An arginine lies between two glutamates on the strand face of the target, the ribosome-associated translation inhibitor RaiA from the Parcubacteria group. The binder is a 66-residue minibinder. All structures and outcomes here come from a computational model and remain unverified by experiment.

Target sequence: MQINIKATNLDLTPAIREYIETKIGSLKRFLKRFEDKSEVEVFVEIARTTKHHRKGNVFNAEATFSIGKKIFRAEHSDWDIRVAIDRVRDKLQEEINEYKEMKIEKYRKR

Starting binder: EAVYFRYKGQWYALFAMFSGSVFVYNFDTGRFDPKLAEQIENSPDRRFRALLREARRRRREWRRRQ

A model of the two together, with the target as the first chain:
Amino acid sequence: MQINIKATNLDLTPAIREYIETKIGSLKRFLKRFEDKSEVEVFVEIARTTKHHRKGNVFNAEATFSIGKKIFRAEHSDWDIRVAIDRVRDKLQEEINEYKEMKIEKYRKR
Amino acid sequence: EAVYFRYKGQWYALFAMFSGSVFVYNFDTGRFDPKLAEQIENSPDRRFRALLREARRRRREWRRRQ
Repeated sequence: MQINIKATNLDLTPAIREYIETKIGSLKRFLKRFEDKSEVEVFVEIARTTKHHRKGNVFNAEATFSIGKKIFRAEHSDWDIRVAIDRVRDKLQEEINEYKEMKIEKYRKR
Repeated sequence: EAVYFRYKGQWYALFAMFSGSVFVYNFDTGRFDPKLAEQIENSPDRRFRALLREARRRRREWRRRQ
């Protein structure tokens, strides 16, 4: 798994970078069998969505990757960037699980 | 959320990011294509401009449902 990070309107600190790599990287074990021929590329954008929000900052995290023709993508916004990243990781895992279940069901129907 | 299109005999998915920039996935190679993404974003080509507008619209709709 290769993780590419874009930061928009916020500083990509080493701590945030490590958090992304740890959390998104934790999906690797669910994707290993799909990386036989090429490594999965994951594109992550983290962004501060407000320029002058009176109630503080709202952050968005988004991540996208593909396996064959299937695209996996999730986003989440939160006051805490780490919470946004966590929710994205969880949503992607749900999408991976659904994809695996769909393939099993199609196999049974053959 | 993605806009699917055919270009030079290959199939692609185009996505808009929060920043308004785009990225492009090539289904035939299994890789992202940053050169084509830059071309779509910066070209005056009418088809590319339409693809870009649609990708941005679909992201806004997709995000609203999240």

That arginine is the target's R73, flanked by E62 and E75. Initially, binder A16 hydrogen-bonds to it through the backbone, and binder F18 and S19 do likewise with target E45. The binder's strands cover target F43, T64 and I71, while its second helix reaches R73 and E75. Each mutant is compared with the parent sequence, meaning the best design so far.

The Y25→S, F27→Q mutant is predicted to keep the affinity of the parent sequence, which stays unchanged. In strand 3, Y25 rests on target S66 and hydrogen-bonds to the G68 backbone, while loop residue F27 lies against target K69. Their replacements only graze this edge. New packing by binder M17 and F18 may compensate.

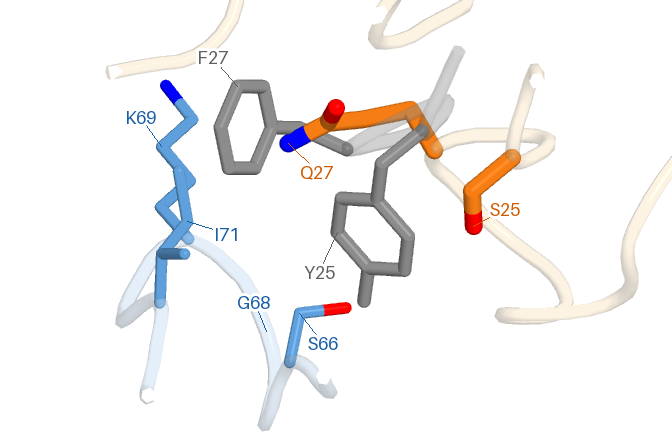
Y25→S and F27→Q near target S66, G68 and K69, with old side chains gray, new ones orange and target residues blue. The close-ups each come from a single predicted structure, whose polar contacts are dashed; the discussion ignores those that don't recur across predictions.

With F15→L and R59→S, the binder outperforms the parent sequence in the model, and both substitutions are kept. In strand 2, leucine retains contact with target I71 and R73 but not T64. In helix 2, serine removes a positive charge beside target R73. Relief of repulsion is an uncertain explanation, since binder R63 inherits both that proximity and the salt bridge to target E62.

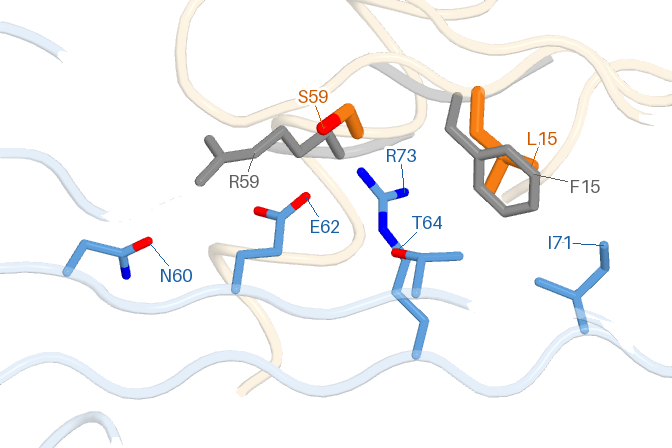
F15→L and R59→S near target E62, T64, I71 and R73.

The A16→N, W62→L mutant looks like a worse binder in the prediction. N16 preserves the backbone bond to target R73. However, the helix 2 tryptophan spans target R73, A74 and E75, whereas leucine reaches only R73. Losing the broad ring plausibly costs useful packing.

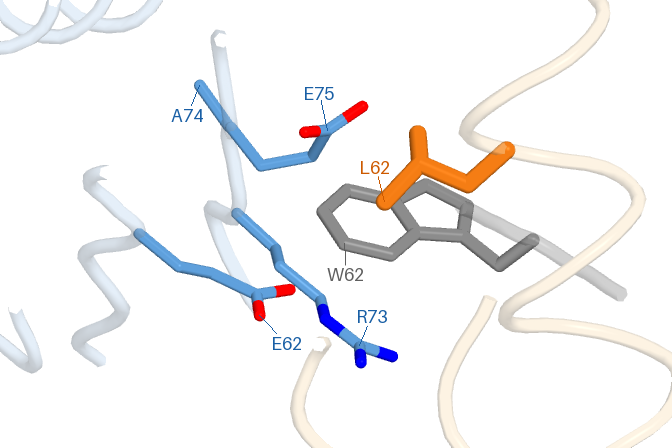
W62→L near target R73, A74 and E75.

Relative to the parent sequence, F18→R with V22→A gives a poorer predicted binder. Arginine in the loop still touches target T49 and N60, but loses the packing on A47 and the backbone bond to E45. Binder position 22 makes no lasting contact either way, which points tentatively to the loop.

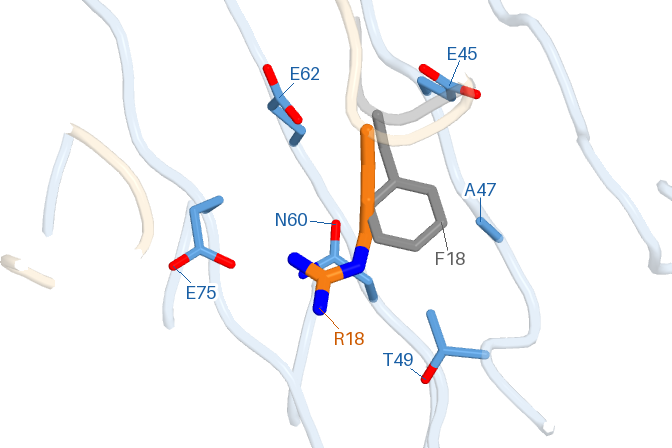
F18→R near target E45, A47, T49 and N60.

The M17→K, F23→Y mutant is expected to lose much of its affinity, and the model cannot place it reliably. In the parent sequence, M17 lies against target K6 and E45, and F23 brushes T64. A new charge near K6 or extra bulk in strand 3 could be responsible.

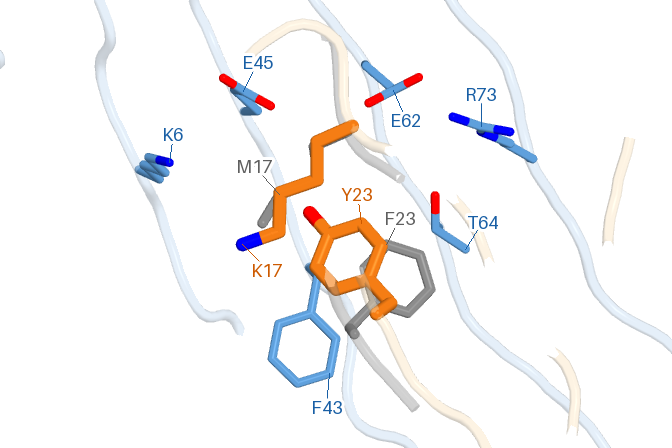
M17→K and F23→Y near target K6, F43, E45 and T64.

Carrying Y25→E and S59→F, the binder is computed to underperform the parent sequence. E25 trades packing on target S66 for a hydrogen bond, and F59 settles against target R73. These gains may not offset the loss of binder R63's salt bridge to target E62 and F18's backbone bond to target E45.

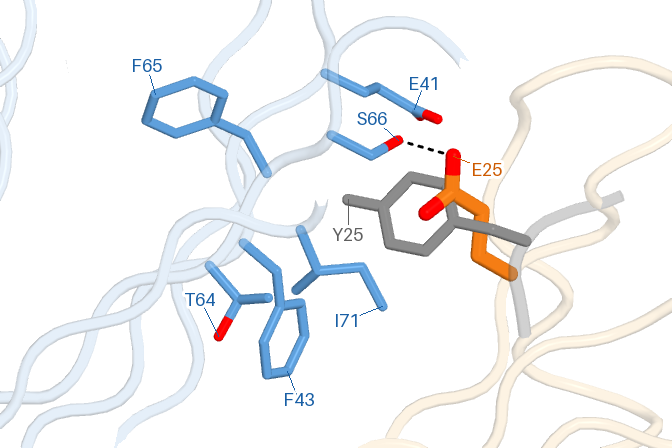
Y25→E near target T64, F65 and S66.

The F18→R, R31→S mutant looks like a weaker binder in the model. This time R18 forms a salt bridge with target E75 and a backbone bond to E62, but leaves E45, A47 and T49. Binder position 31 only skims target E41 before and after. Charge pairing apparently does not replace the phenylalanine's contacts.

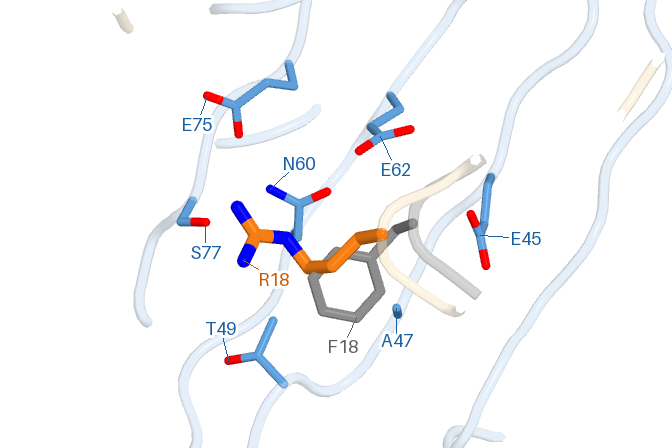
F18→R near target E45, T49, E62 and E75.

Y4→R with F32→Y makes a better predicted binder, and this becomes the parent sequence. In strand 1, position 4 exchanges a glancing contact with target I71 for one with K69. In strand 4, Y32 keeps the backbone bond to target E41 and the packing on F43. Binder S59 gains a hydrogen bond to target R73, but these small shifts do not clearly explain the improvement.

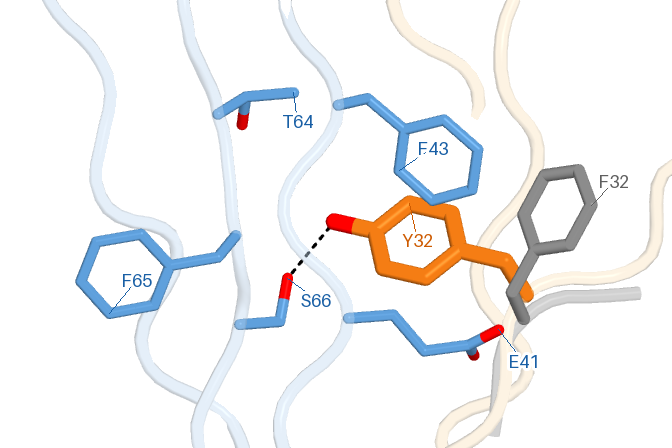
F32→Y near target E41, F43 and T64.

The L15→V, R31→E mutant is predicted to lose affinity. The shorter valine touches target R73 but no longer I71. E31 makes no stable contact with target E41, and its neighbor Y32 loses the backbone bond there. Repulsion between the two glutamates is one possible cause.

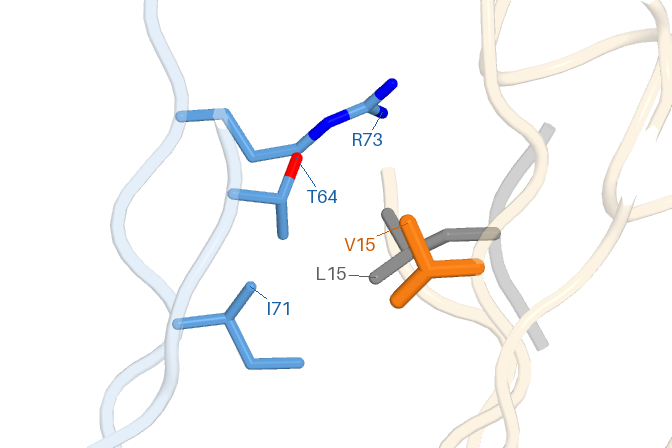
L15→V near target T64, I71 and R73.

With F23→A and P34→L, the binder far outperforms the parent sequence in the model, and both substitutions carry forward. Alanine packs against target F43, as the phenylalanine does in the parent sequence, while L34 in helix 1 newly brushes the same ring. Binder Y32 gains a hydrogen bond to the target's T64 backbone. Less bulk may let the sheet seat better, though removing proline could also matter.

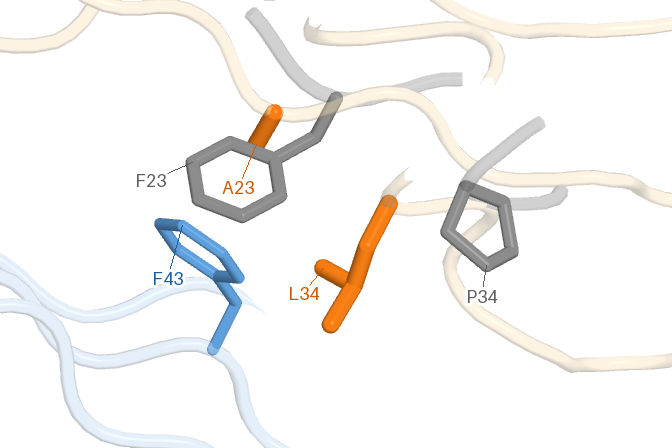
F23→A and P34→L near target F43.

The Y25→W, G30→A mutant looks worse in predicted binding. Tryptophan extends the contact from target S66 to T64 and F65, while A30 loses the glycine's faint contact with target E41. The wider packing does not account for the result, and strand 4 may need glycine's conformational freedom.

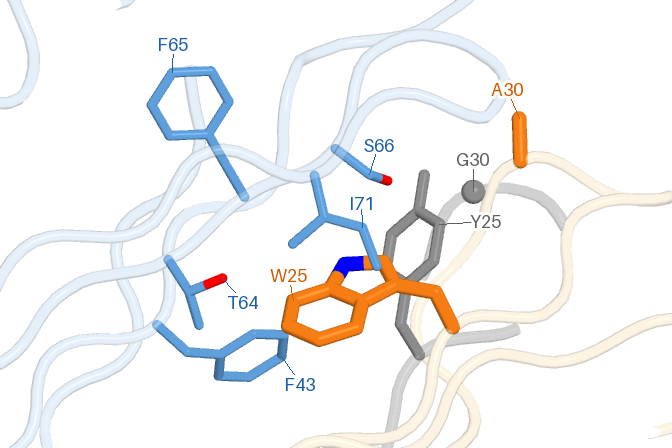
Y25→W and G30→A near target F43, T64, F65 and S66.

L15→S with R31→H gives a predicted binder about equal to the parent sequence, which is retained. Serine leaves target I71 and only grazes R73, so packing from position 15 seems dispensable here. Histidine replaces the salt bridge to target E41 with a hydrogen bond, preserving a polar partner for that acid.

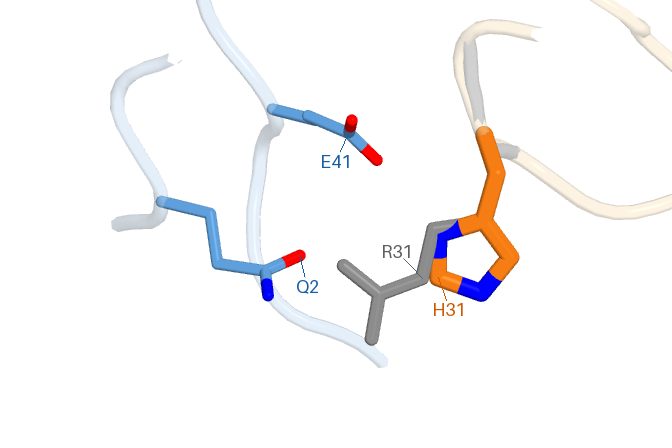
R31→H near target Q2 and E41.

The A23→D, W62→N mutant is expected to lose affinity sharply, and no dependable binding arrangement emerges. Aspartate puts a charge where alanine meets the nonpolar ring of target F43. Asparagine removes the broad cover over target R73, A74 and E75. Either could be damaging.

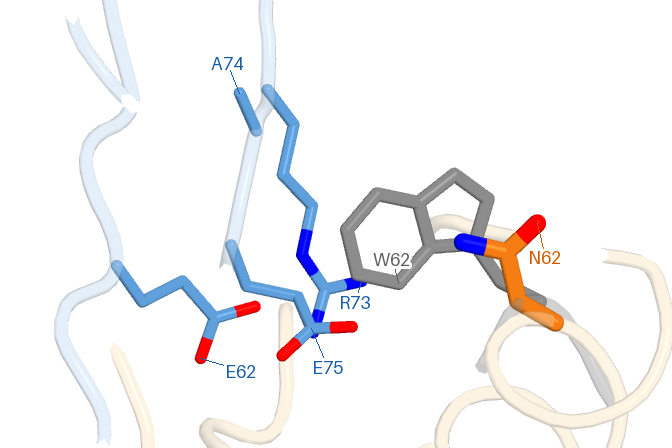
W62→N near target R73, A74 and E75.

With A13→E and R63→P, the binder falls far short of the parent sequence in the model. E13 leans more fully on target I71, but P63 gives up the salt bridge to target E62, and binder F18 loses hold of target E45 and T49. Proline lacks a backbone NH and may also distort helix 2.

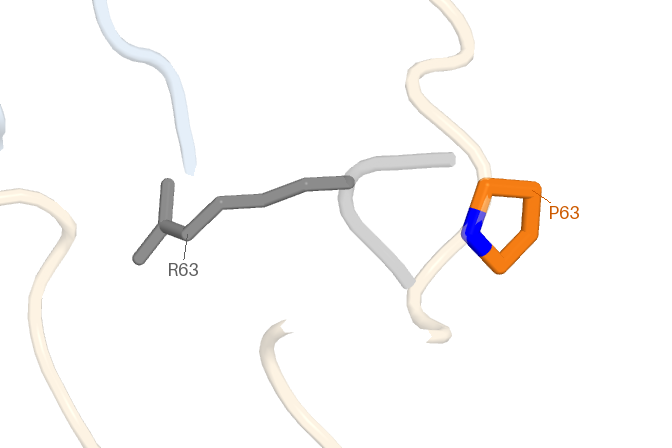
R63→P, with the old binder laid onto the new pose and no target residue close enough to draw.

The R4→K, F18→L mutant looks like a poorer binder by prediction. Lysine loses the arginine's hydrogen bond to the target's K69 backbone. Leucine still packs on target T49 and N60, but position 18 loses its backbone bonds to E45 and E62, and binder S19 loses its own to E45. Weaker anchoring at both places may explain the decline.

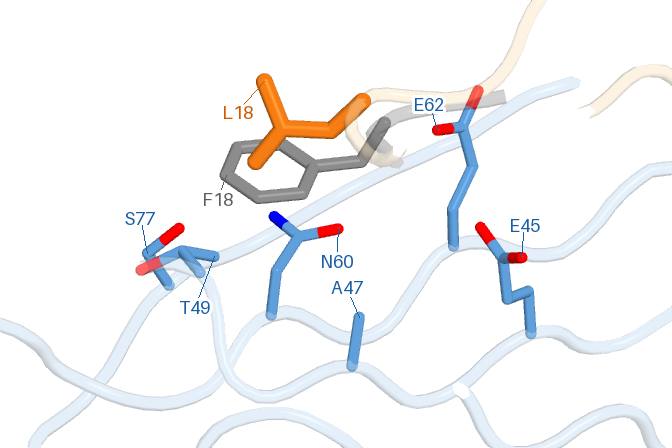
F18→L near target E45, T49, N60 and E62.

A16→G with F18→S leaves predicted binding about the same, so the parent sequence stands. Glycine keeps the backbone bond to target R73. S18 gives up packing on target T49 and N60, and the loop loses its backbone bonds to E45. However, serine holds target E62 through both backbone and side chain, which may compensate.

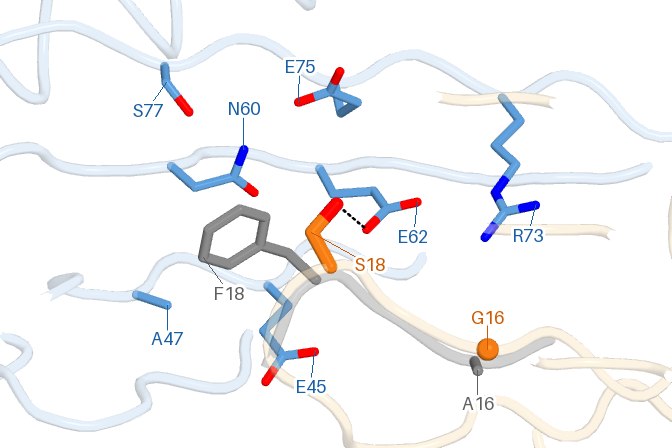
F18→S and A16→G near target E45, E62 and R73.

The best design combines Y4→R, F15→L, F23→A, P34→L, F32→Y and R59→S. It is predicted to bind far better than the starting binder, with a confidently modelled interface.

Final binder: EAVRFRYKGQWYALLAMFSGSVAVYNFDTGRYDLKLAEQIENSPDRRFRALLREARRRSREWRRRQ

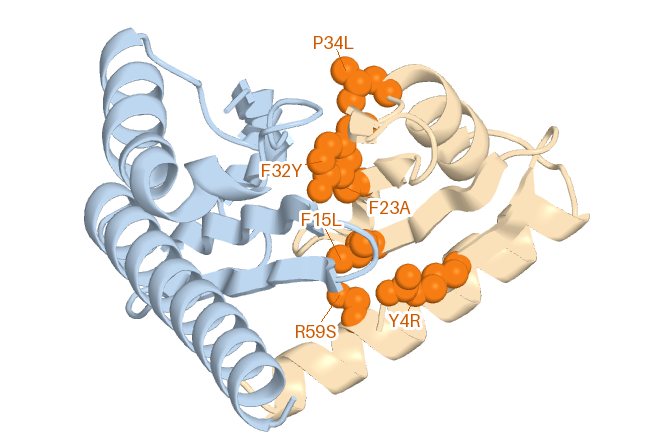
The final complex, with the target pale blue, the binder pale orange and side chains that differ from the start as orange spheres.

For this target, the predictions favor backbone hydrogen bonds from binder position 16 to target R73, from the 18–19 loop to E45 or E62, and from position 32 to E41. Around target F43, they favor nonpolar M17, a small A23 and aromatic Y32, with L34 nearby. Helix 2 does best with a broad W62 over target R73 to E75, a small S59 and an R63 that pairs with target E62. Binder R4 suits the target's K69 backbone, and arginine or histidine at 31 suits target E41. Position 18 takes phenylalanine or serine, while positions 15, 25 and 27 tolerate some smaller polar residues.

The predictions disfavor lysine at 17, arginine or leucine at 18, tyrosine or aspartate at 23, glutamate or tryptophan at 25, glutamate at 31, smaller residues at 62 and proline at 63. Because every mutant pairs two substitutions, these individual preferences remain inferences.